# Fitting an antibody Fv to a Tsi6 domain-containing protein

The starting design is an antibody Fv that sits against a largely helical surface of its target, a Tsi6 domain-containing protein from Vibrio. Nothing here is measured: every structure and outcome is a computed prediction.

Target sequence: MLKNLLVDQIKYTIKLLDDKYKRSGEVIILEYTNMYKEVLASIENDDSNDSVKMKALRLLNLTRGYMESSSDYQQKFLDEMYKTEKLIRSF

Starting design: VH: QVQLVQSGAEVKKPGASVKVSCKASGYTFTSYYIHWVRQAPGQRLEWMGWIRIPSGTTKYSQKFQGRVTITRDTSASTAYMELSSLRSEDTAVYYCAGELDDAPSPYFLLYWGQGTLVTVSS VL: DIQMTQSPSTLSASVGDRVTITCRASQSINDVLAWYQQKPGKAPKLLIYDADKLVSGVPSRFSGSGSGTEFTLTISSLQPDDFATYYCQQSWFPPKTFGQGTKVEIK

Structure prediction before any mutation:
């Protein structure tokens, strides 16, 4: 399965989200970060594939939600969130 | 099967307003977005905005902000687009469109109304 | 706004020809691109979403490819029903924007 790619992608996305939160203080970025960390923790706790997938599905469409509510679109964390969402749809 | 049926063609003078309706049949709108897209003669398609049917929340293209109002009546399965302060440049076919059914993102438009020609002339 | 530029603007072809239409975005839109077909007096019809995913019921002679800034719609063997105007559309950056269209005409 694509679990190893998903872990690496989630970790990188969390790094970018943490950096964004430091710059902006936006509550929504903190919420996204926590949702990403929950998926990572589920994998690290050896939760079942079904449990991991159920948590990961919560990450779908977060990029859409942010882009619709913001005027600042040219940011790498959004690109990486979208890549994460694509991996989840393949999973 | 999903159908979007729009109100008929309209002729307006500059400065007037127009309100186009878009009635859905074949499934409920309560879980989906309706978009409005226009096409001036010989020109490309131009996105105007969307409404999220359950909440009534809207988003407008900055070009139309302040002139467009999108609403819905869930009991009638109908969305509306009103464009005010009409100019000759607003002459176009106006379409309502529904999103692809398998996820709310990205915004790709699977279901289309038949279009409503709005002509603005002196 | 993201500029979407299609080429060619008009294309003359015969039934059976392989037809290729390109679409270029003014900046990266990842793969968040759709292709629509439109015939005179009719609403657009979605053919391809997410750059390369075929809508159910669309003939398999249609395919899409690309990511970032450059995208292609291909018709492997043109049929009489395929003479129409084709538009690309990006949905990565608000507002959604469309290409200027490519008219496919009979030679």
């Amino acid at each position: 399965m694509l679990k190893n790619l998903l872990v690496d992608q989630i970790k990188y996305t969390i790094k970018l989200l943490d950096d964004k939160y430091k710059r902006s203080g936006e509550v929504i970025i903190l919420e996204y970060t926590n949702m990403y960390k929950e998926v990572l923790a589920s994998i690290e706790n050896d939760d079942s594939n079904d449990s991991v997938k159920m948590k990961a599905l919560r990450l779908l469409n977060l990029t859409r939600g942010y882009m619709e509510s913001s005027s600042d679109y040219q940011q790498k964390f959004l690109d990486e969130m979208y890549k994460t969402e694509k991996l989840i749809r393949s999973f | 099967q999903v159908q979007l049926v729009q109100s008929g063609a309209e002729v307006k003078k500059p400065g007037a307003s127009v309100k186009v309706s878009c009635k859905a049949s074949g499934y409920t709108f309560t879980s989906y977005y309706i978009h409005w897209v226009r096409q001036a003669p010989g020109q490309r398609l131009e996105w105007m905005g969307w409404i999220r049917i359950p909440s009534g929340t809207t988003k407008y293209s900055q070009k139309f902000q302040g002139r467009v109002t999108i609403t819905r009546d869930t009991s009638a399965s109908t969305a509306y687009m009103e464009l005010s302060s009409l100019r000759s440049e607003d002459t176009a076919v106006y379409y309502c469109a529904g999103e692809l059914d398998d996820a709310p993102s990205p915004y790709f438009l699977l279901y289309w109304g038949q279009g409503t020609l709005v002509t603005v002339s002196s | 706004d993201i500029q979407m530029t299609q080429s060619p603007s008009t294309l003359s072809a015969s039934v059976g020809d392989r037809v290729t239409i390109t679409c270029r975005a003014s900046q990266s839109i990842n793969d968040v691109l759709a292709w629509y077909q439109q015939k005179p007096g009719k609403a657009p019809k979605l053919l391809i979403y997410d750059a390369d995913k075929l809508v159910s019921g669309v003939p398999s002679r249609f395919s899409g490819s690309g990511s970032g800034t450059e995208f292609t719609l291909t018709i492997s063997s043109l049929q009489p029903d395929d003479f129409a105007t084709y538009y690309c559309q990006q949905s990565w950056f608000p507002p959604k924007t469309f290409g200027q269209g490519t008219k496919v005409e009979i030679k």

Binder residues carry the prefix H: (heavy chain) or L: (light chain), and target residues carry none. Numbering runs sequentially along each chain and follows no antibody scheme.

The heavy chain gathers around R64, which forms a salt bridge with H:E99 and lies against H:Y33 and H:Y107. H:W50 and H:K59 hydrogen-bond to E68. In CDR-L1, L:Q27, L:N30 and L:D31 hydrogen-bond to Q74, D79 and Y82 respectively, and L:D31 also pairs with K86. CDR-L3 covers a mostly nonpolar patch around M67.

Each trial makes its swaps in the baseline, the best design so far.

## 1. L:D50E/L:W92T

L:D50 in CDR-L2 only grazes Y82, while L:W92 in CDR-L3 spreads across T63, M67, L78 and Y82. Bottom line on this pair: far poorer predicted binding, so the baseline stays.

The variant cannot be placed reliably on the target. Threonine probably leaves much of the tryptophan's patch uncovered, although this trial does not separate the swaps.

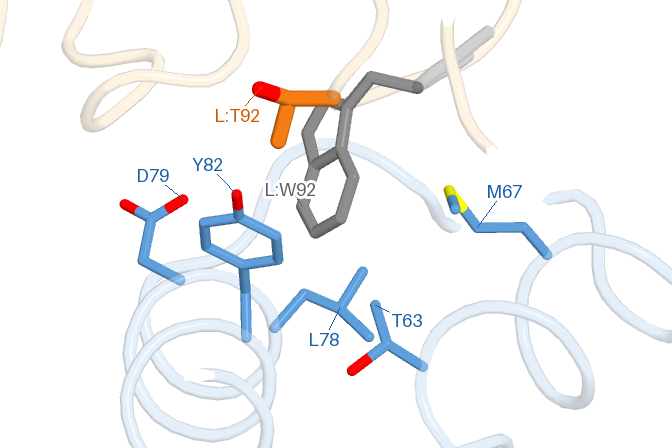
L:W92T beside T63, M67, L78 and Y82, with the old side chain gray, the new one orange and target residues blue. Each close-up shows one of several predicted models, with close polar atoms joined by dashes; only those that persist from model to model count as bonds in the text.

## 2. H:P104Y/L:N30V

H:P104 in CDR-H3 brushes N61, and L:N30 hydrogen-bonds to D79 while resting on Y82. Swapped into the baseline, these changes impair predicted binding and are dropped.

Again the pose is uncertain. Valine cannot make asparagine's side-chain hydrogen bond, and replacing proline may reshape the loop. Either could matter.

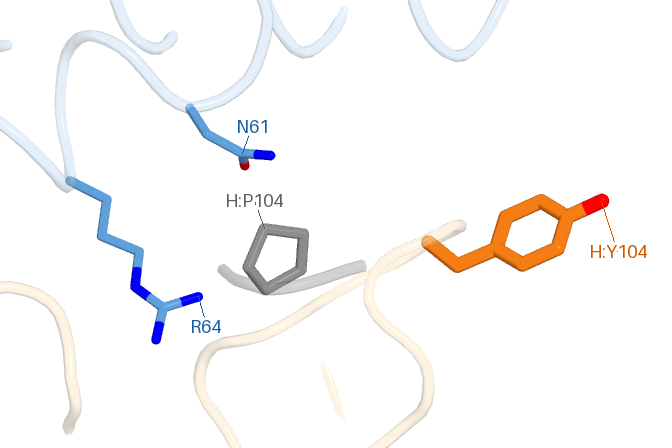
H:P104Y near N61 and R64, with the variant laid onto the earlier design's pose.

## 3. H:Y107I/L:P94S

H:Y107 in CDR-H3 lies against R64, and L:P94 in CDR-L3 meets M67 and Y73. Summary for this pair: a predicted setback, and neither swap is kept.

With no dependable pose, the new contacts are unknown. Losing a flat ring beside arginine or loosening a proline-stiffened loop are both plausible costs.

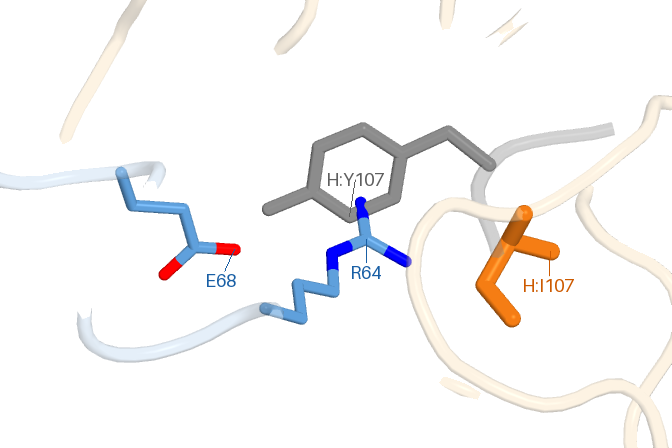
H:Y107I with R64 and E68.

## 4. L:F93T

The ring of L:F93 in CDR-L3 touches M67, Y73 and Q74. With L:F93T installed, the Fv is predicted to be a superior binder, and it becomes the baseline.

Threonine keeps only the Y73 contact, and L:P94 leaves M67. However, H:Y33 now reaches E68, and H:K59 trades its hydrogen bond to the E68 backbone for bonds to Y73 and the S70 backbone. The smaller side chain may let the heavy chain settle more favorably.

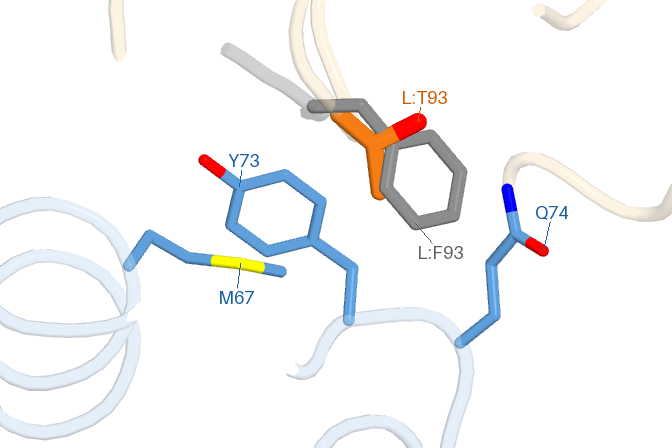
L:F93T with M67, Y73 and Q74.

## 5. H:S105L

In the current baseline, H:S105 in CDR-H3 rests on Y82. Bottom line on H:S105L: predicted binding is essentially unaffected, so serine stays.

Leucine reaches T63 and R64 as well as Y82. Touching more of the target does not automatically make a design better.

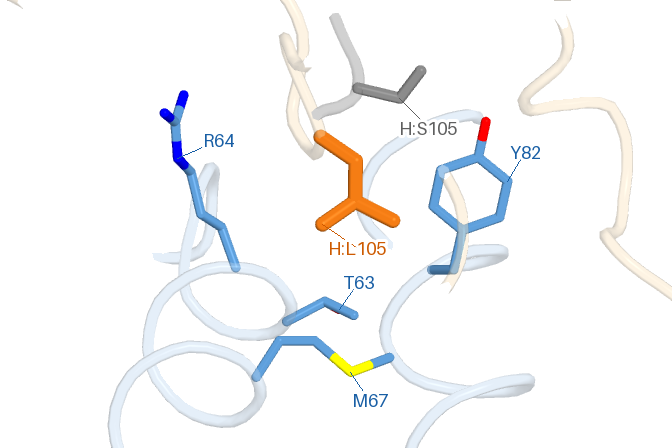
H:S105L among T63, R64, M67 and Y82.

## 6. H:Y107E/L:N30L

H:Y107 leans on R64, while L:N30 bonds to D79 and touches Y82. Swapped into the baseline, the pair leaves predicted binding about the same and is not adopted.

Glutamate stays against R64 and adds a salt bridge. Leucine touches D79 and Y82 without the hydrogen bond, and L:D31 no longer packs against Y82. A gain and a loss may be cancelling.

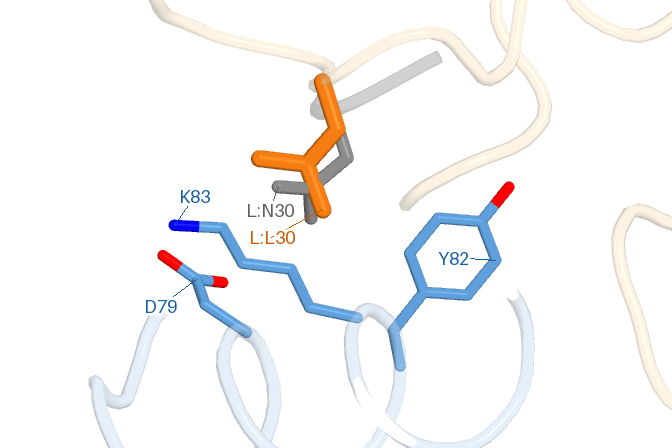
L:N30L with D79, Y82 and K83.

## 7. H:P104F/H:S105F

H:P104 now lies against R89 and hydrogen-bonds to it through the backbone, while H:S105 touches Y82. Summary for the two phenylalanines: a predicted improvement, and both enter the baseline.

H:F104 spans L60 and R89, whereas H:F105 finds no lasting contact. L:T93 gains M67, while L:D31 loses its packing against K86 and L:W92 leaves D79. An aromatic ring suits both leucine and arginine, making H:F104 the likelier contributor, but H:F105 could help shape the loop.

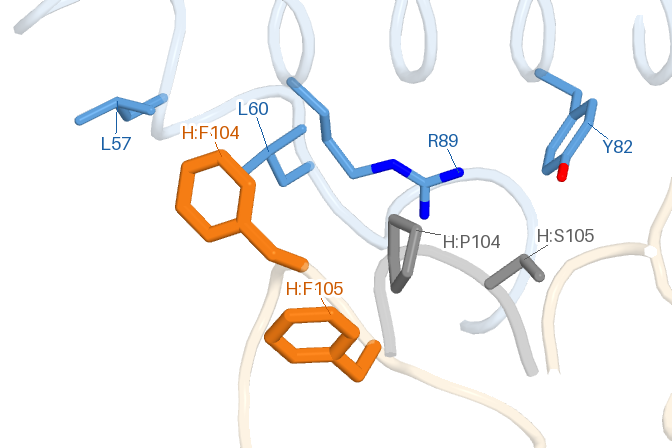
H:P104F/H:S105F with L57, L60, Y82 and R89.

## 8. H:R52H/L:D50E

H:R52 in CDR-H2 has no persistent target contact, and L:D50 now forms a salt bridge with R89. With both swaps installed, the Fv is expected to bind better, and both are carried forward.

The longer glutamate keeps the bridge and adds a hydrogen bond to Y82, while histidine just grazes E68. H:W50 gains R64, and H:Y107 gains Y82. Either extra reach or reduced positive charge could help. Finding L:D50E in an improved design also points suspicion at L:W92T in trial 1.

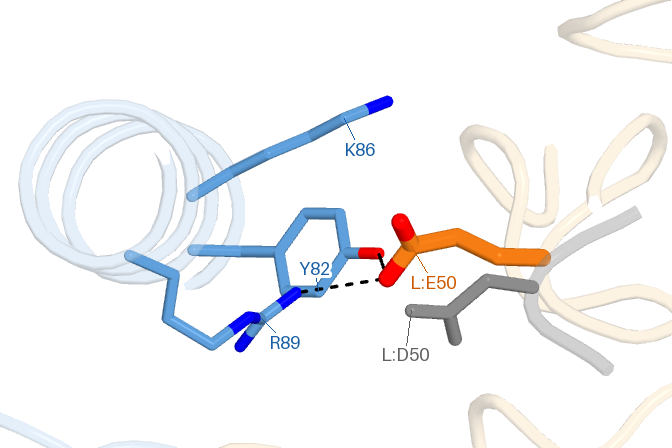
L:D50E with Y82, K86 and R89.

## 9. H:A103P/H:F104L

These CDR-H3 neighbors both touch L60, and H:F104 also meets R89. Bottom line on this pair: poorer predicted binding, and the baseline holds.

Proline keeps its contact with L60, but leucine retains only R89. H:W50 leaves R64, and so does the like-charged L:K96. Leucine may be too short to do the ring's job, or proline may constrain the loop.

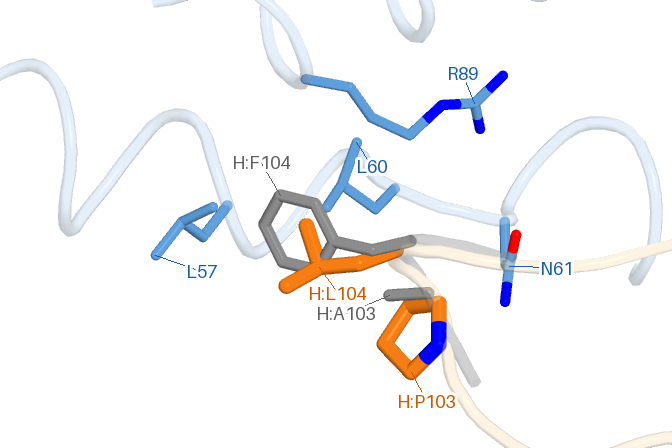
H:A103P/H:F104L with L57, L60, N61 and R89.

## 10. H:L100I/H:F104L

H:L100 in CDR-H3 has no regular partner on the target, while H:F104 links L60 and R89. Swapped into the baseline, these changes weaken modelled binding and are discarded.

Isoleucine also finds no partner, and H:L104 again misses L60. H:W50 and L:K96 part from R64, and H:Y107 from Y82. The repeated loss of L60 suggests H:F104L is costly, though it is not tested alone.

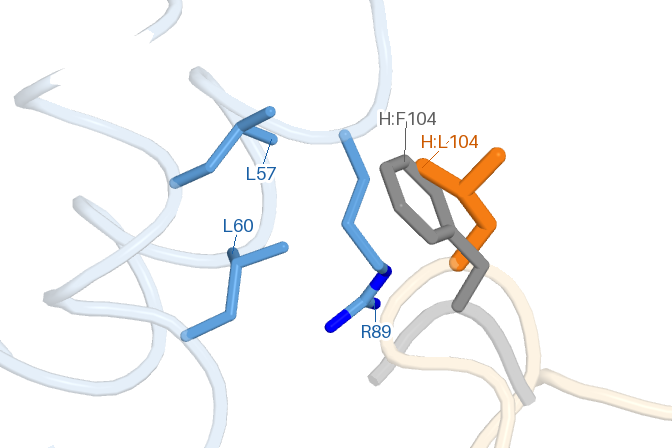
H:F104L with L57, L60 and R89.

## 11. H:F104L/L:N30M

H:F104 touches L60 and R89, and L:N30 bonds to D79 and rests on Y82. Summary for this combination: a computed setback, leaving the baseline unchanged.

Leucine keeps R89 and adds a backbone hydrogen bond to it, yet still lacks L60. Methionine lies against D79, Y82 and K83 but gives up the bond to D79. The new contacts apparently do not repay these losses.

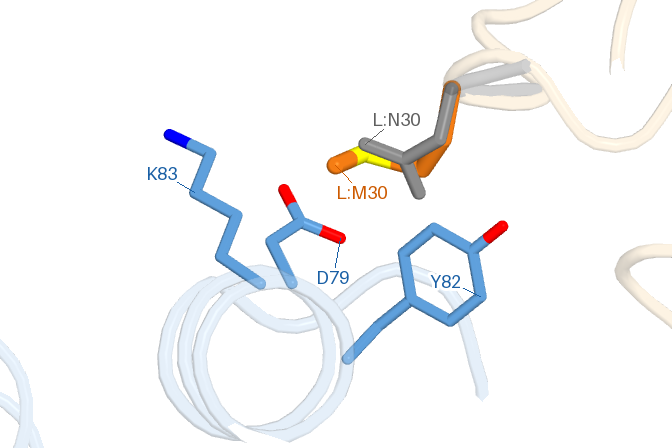
L:N30M with D79, Y82 and K83.

## 12. H:Y107K

H:Y107 now contacts both R64 and Y82. With H:Y107K installed, the Fv is predicted to be an inferior binder, so tyrosine stays.

Lysine only skims those residues, and H:W50 loses R64. The likely cost is poorer packing combined with a positive charge beside arginine. This fits trial 6, where a negative charge here was tolerated.

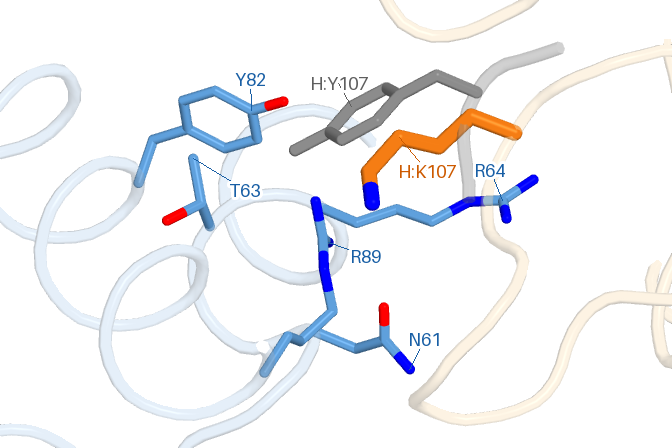
H:Y107K with T63, R64, Y82 and R89.

## 13. H:Y107R/L:T93W

H:Y107 sits against R64 and Y82, and L:T93 against M67 and Y73. Bottom line on these swaps: weaker expected binding, and neither is retained.

Arginine keeps only the like-charged R64. Tryptophan adds D72 and L78, but H:K59 shifts a hydrogen bond from the backbone of M67 to that of E68, H:Y33 loses its bond to E68, and H:W50 leaves R64. This partly reverses trial 4, suggesting that bulk at L:93 disturbs the heavy chain, although arginine alone might explain the result.

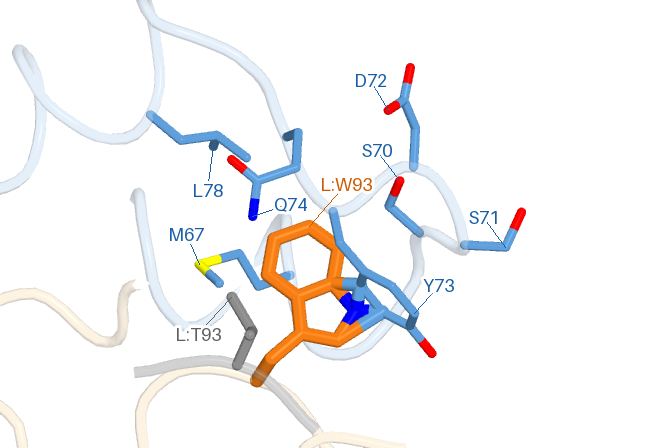
L:T93W among M67, D72, Y73 and L78.

## 14. H:A103E/L:P94I

H:A103 touches L60, and L:P94 rests on Y73. Swapped into the baseline, the pair impairs computed binding and is set aside.

Glutamate still meets L60, while isoleucine contacts E68 instead of Y73. The hydrogen bonds from H:Y33 to E68 and from H:K59 to M67 disappear, as does H:W50's contact with R64. Charge beside a nonpolar leucine, or an altered CDR-L3 shape, could be responsible.

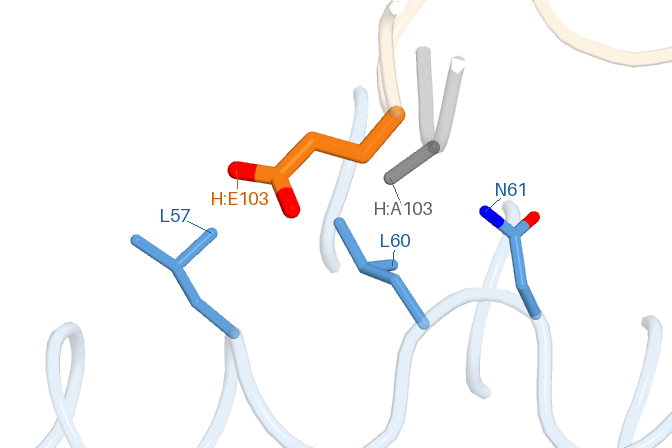
H:A103E with L57, L60 and N61.

## 15. H:H52G/L:P94K

H:H52 lightly brushes E68, and L:P94 lies on Y73. Summary for this pair: a predicted setback, so the baseline stands.

Glycine makes no stable contact, and lysine keeps Y73. H:P106 and the H:L100 backbone engage R64, but H:W50 leaves it, and H:K59 loses its bonds to the M67 and S70 backbones. Both swaps add backbone freedom, which may unsettle these interactions.

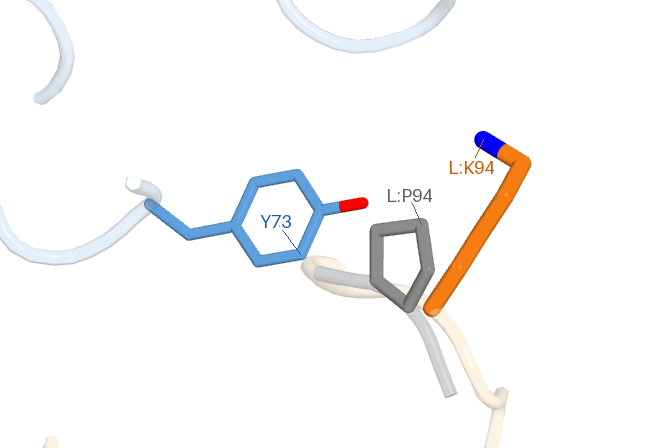
L:P94K beside Y73.

## 16. H:Y107E/L:P94V

H:Y107 meets R64 and Y82, and L:P94 meets Y73. With these swaps installed, the Fv is expected to bind less well, and the baseline is kept.

Glutamate forms a salt bridge with R64 but loses Y82, while valine keeps Y73. The CDR-H3 backbone gains hydrogen bonds to N61, yet H:W50 leaves R64 and H:K59 exchanges the M67 and S70 backbones for that of E68. Since H:Y107E belonged to a neutral pair in trial 6, losing proline is a plausible cause, but the baseline has changed since then.

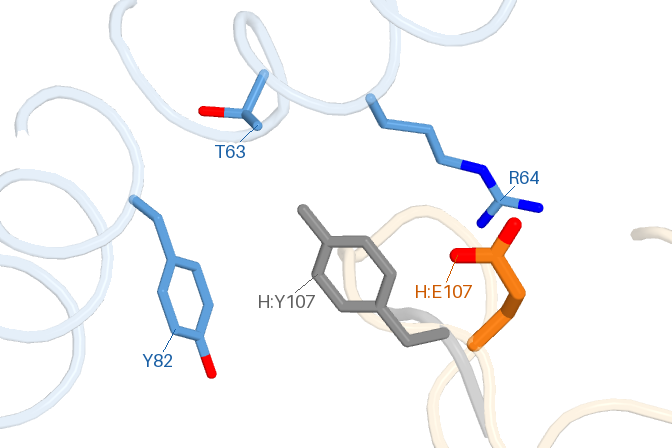
H:Y107E with T63, R64 and Y82.

## What this target wants from a binder

The best design comes from trial 8 and carries H:R52H/H:P104F/H:S105F/L:D50E/L:F93T. It is predicted to bind far better than the start, with moderate confidence in the modelled interface.

Final design: VH: QVQLVQSGAEVKKPGASVKVSCKASGYTFTSYYIHWVRQAPGQRLEWMGWIHIPSGTTKYSQKFQGRVTITRDTSASTAYMELSSLRSEDTAVYYCAGELDDAFFPYFLLYWGQGTLVTVSS VL: DIQMTQSPSTLSASVGDRVTITCRASQSINDVLAWYQQKPGKAPKLLIYEADKLVSGVPSRFSGSGSGTEFTLTISSLQPDDFATYYCQQSWTPPKTFGQGTKVEIK

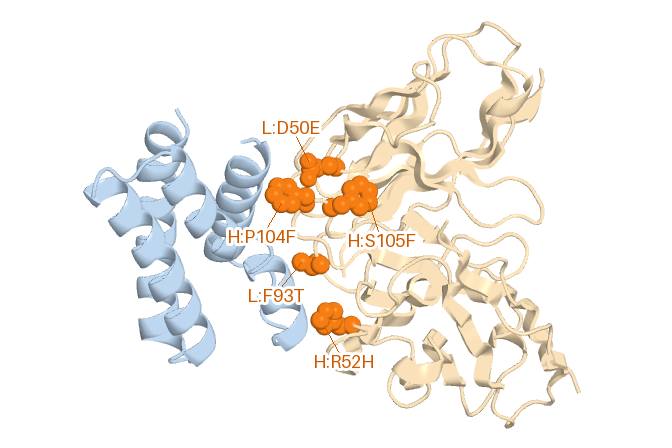
The final complex, with the target pale blue, the binder pale orange and side chains that differ from the start as orange spheres.

Around R64 and E68, the predictions favor the acidic H:E99 supported by the aromatic H:Y33, H:W50 and H:Y107. Along D79, Y82, K86 and R89, they favor polar and acidic partners: L:N30, L:D31 and L:E50. Large rings appear to suit the nonpolar patches, with L:W92 across M67, L78 and Y82, and H:F104 reaching from R89 to L60 beside the small H:A103. Near Y73, a compact L:T93 and a rigid L:P94 seem to help H:K59 hydrogen-bond to Y73 and the neighboring backbone.

The predictions argue against positive charge at H:107 and a bulky ring at L:93, each supported by a single-swap trial. They also discourage shrinking L:W92, putting leucine at H:104 and replacing L:P94, though that evidence comes only from paired swaps. Overall, they favor side chains that fit their own patch while preserving the contacts of neighboring loops.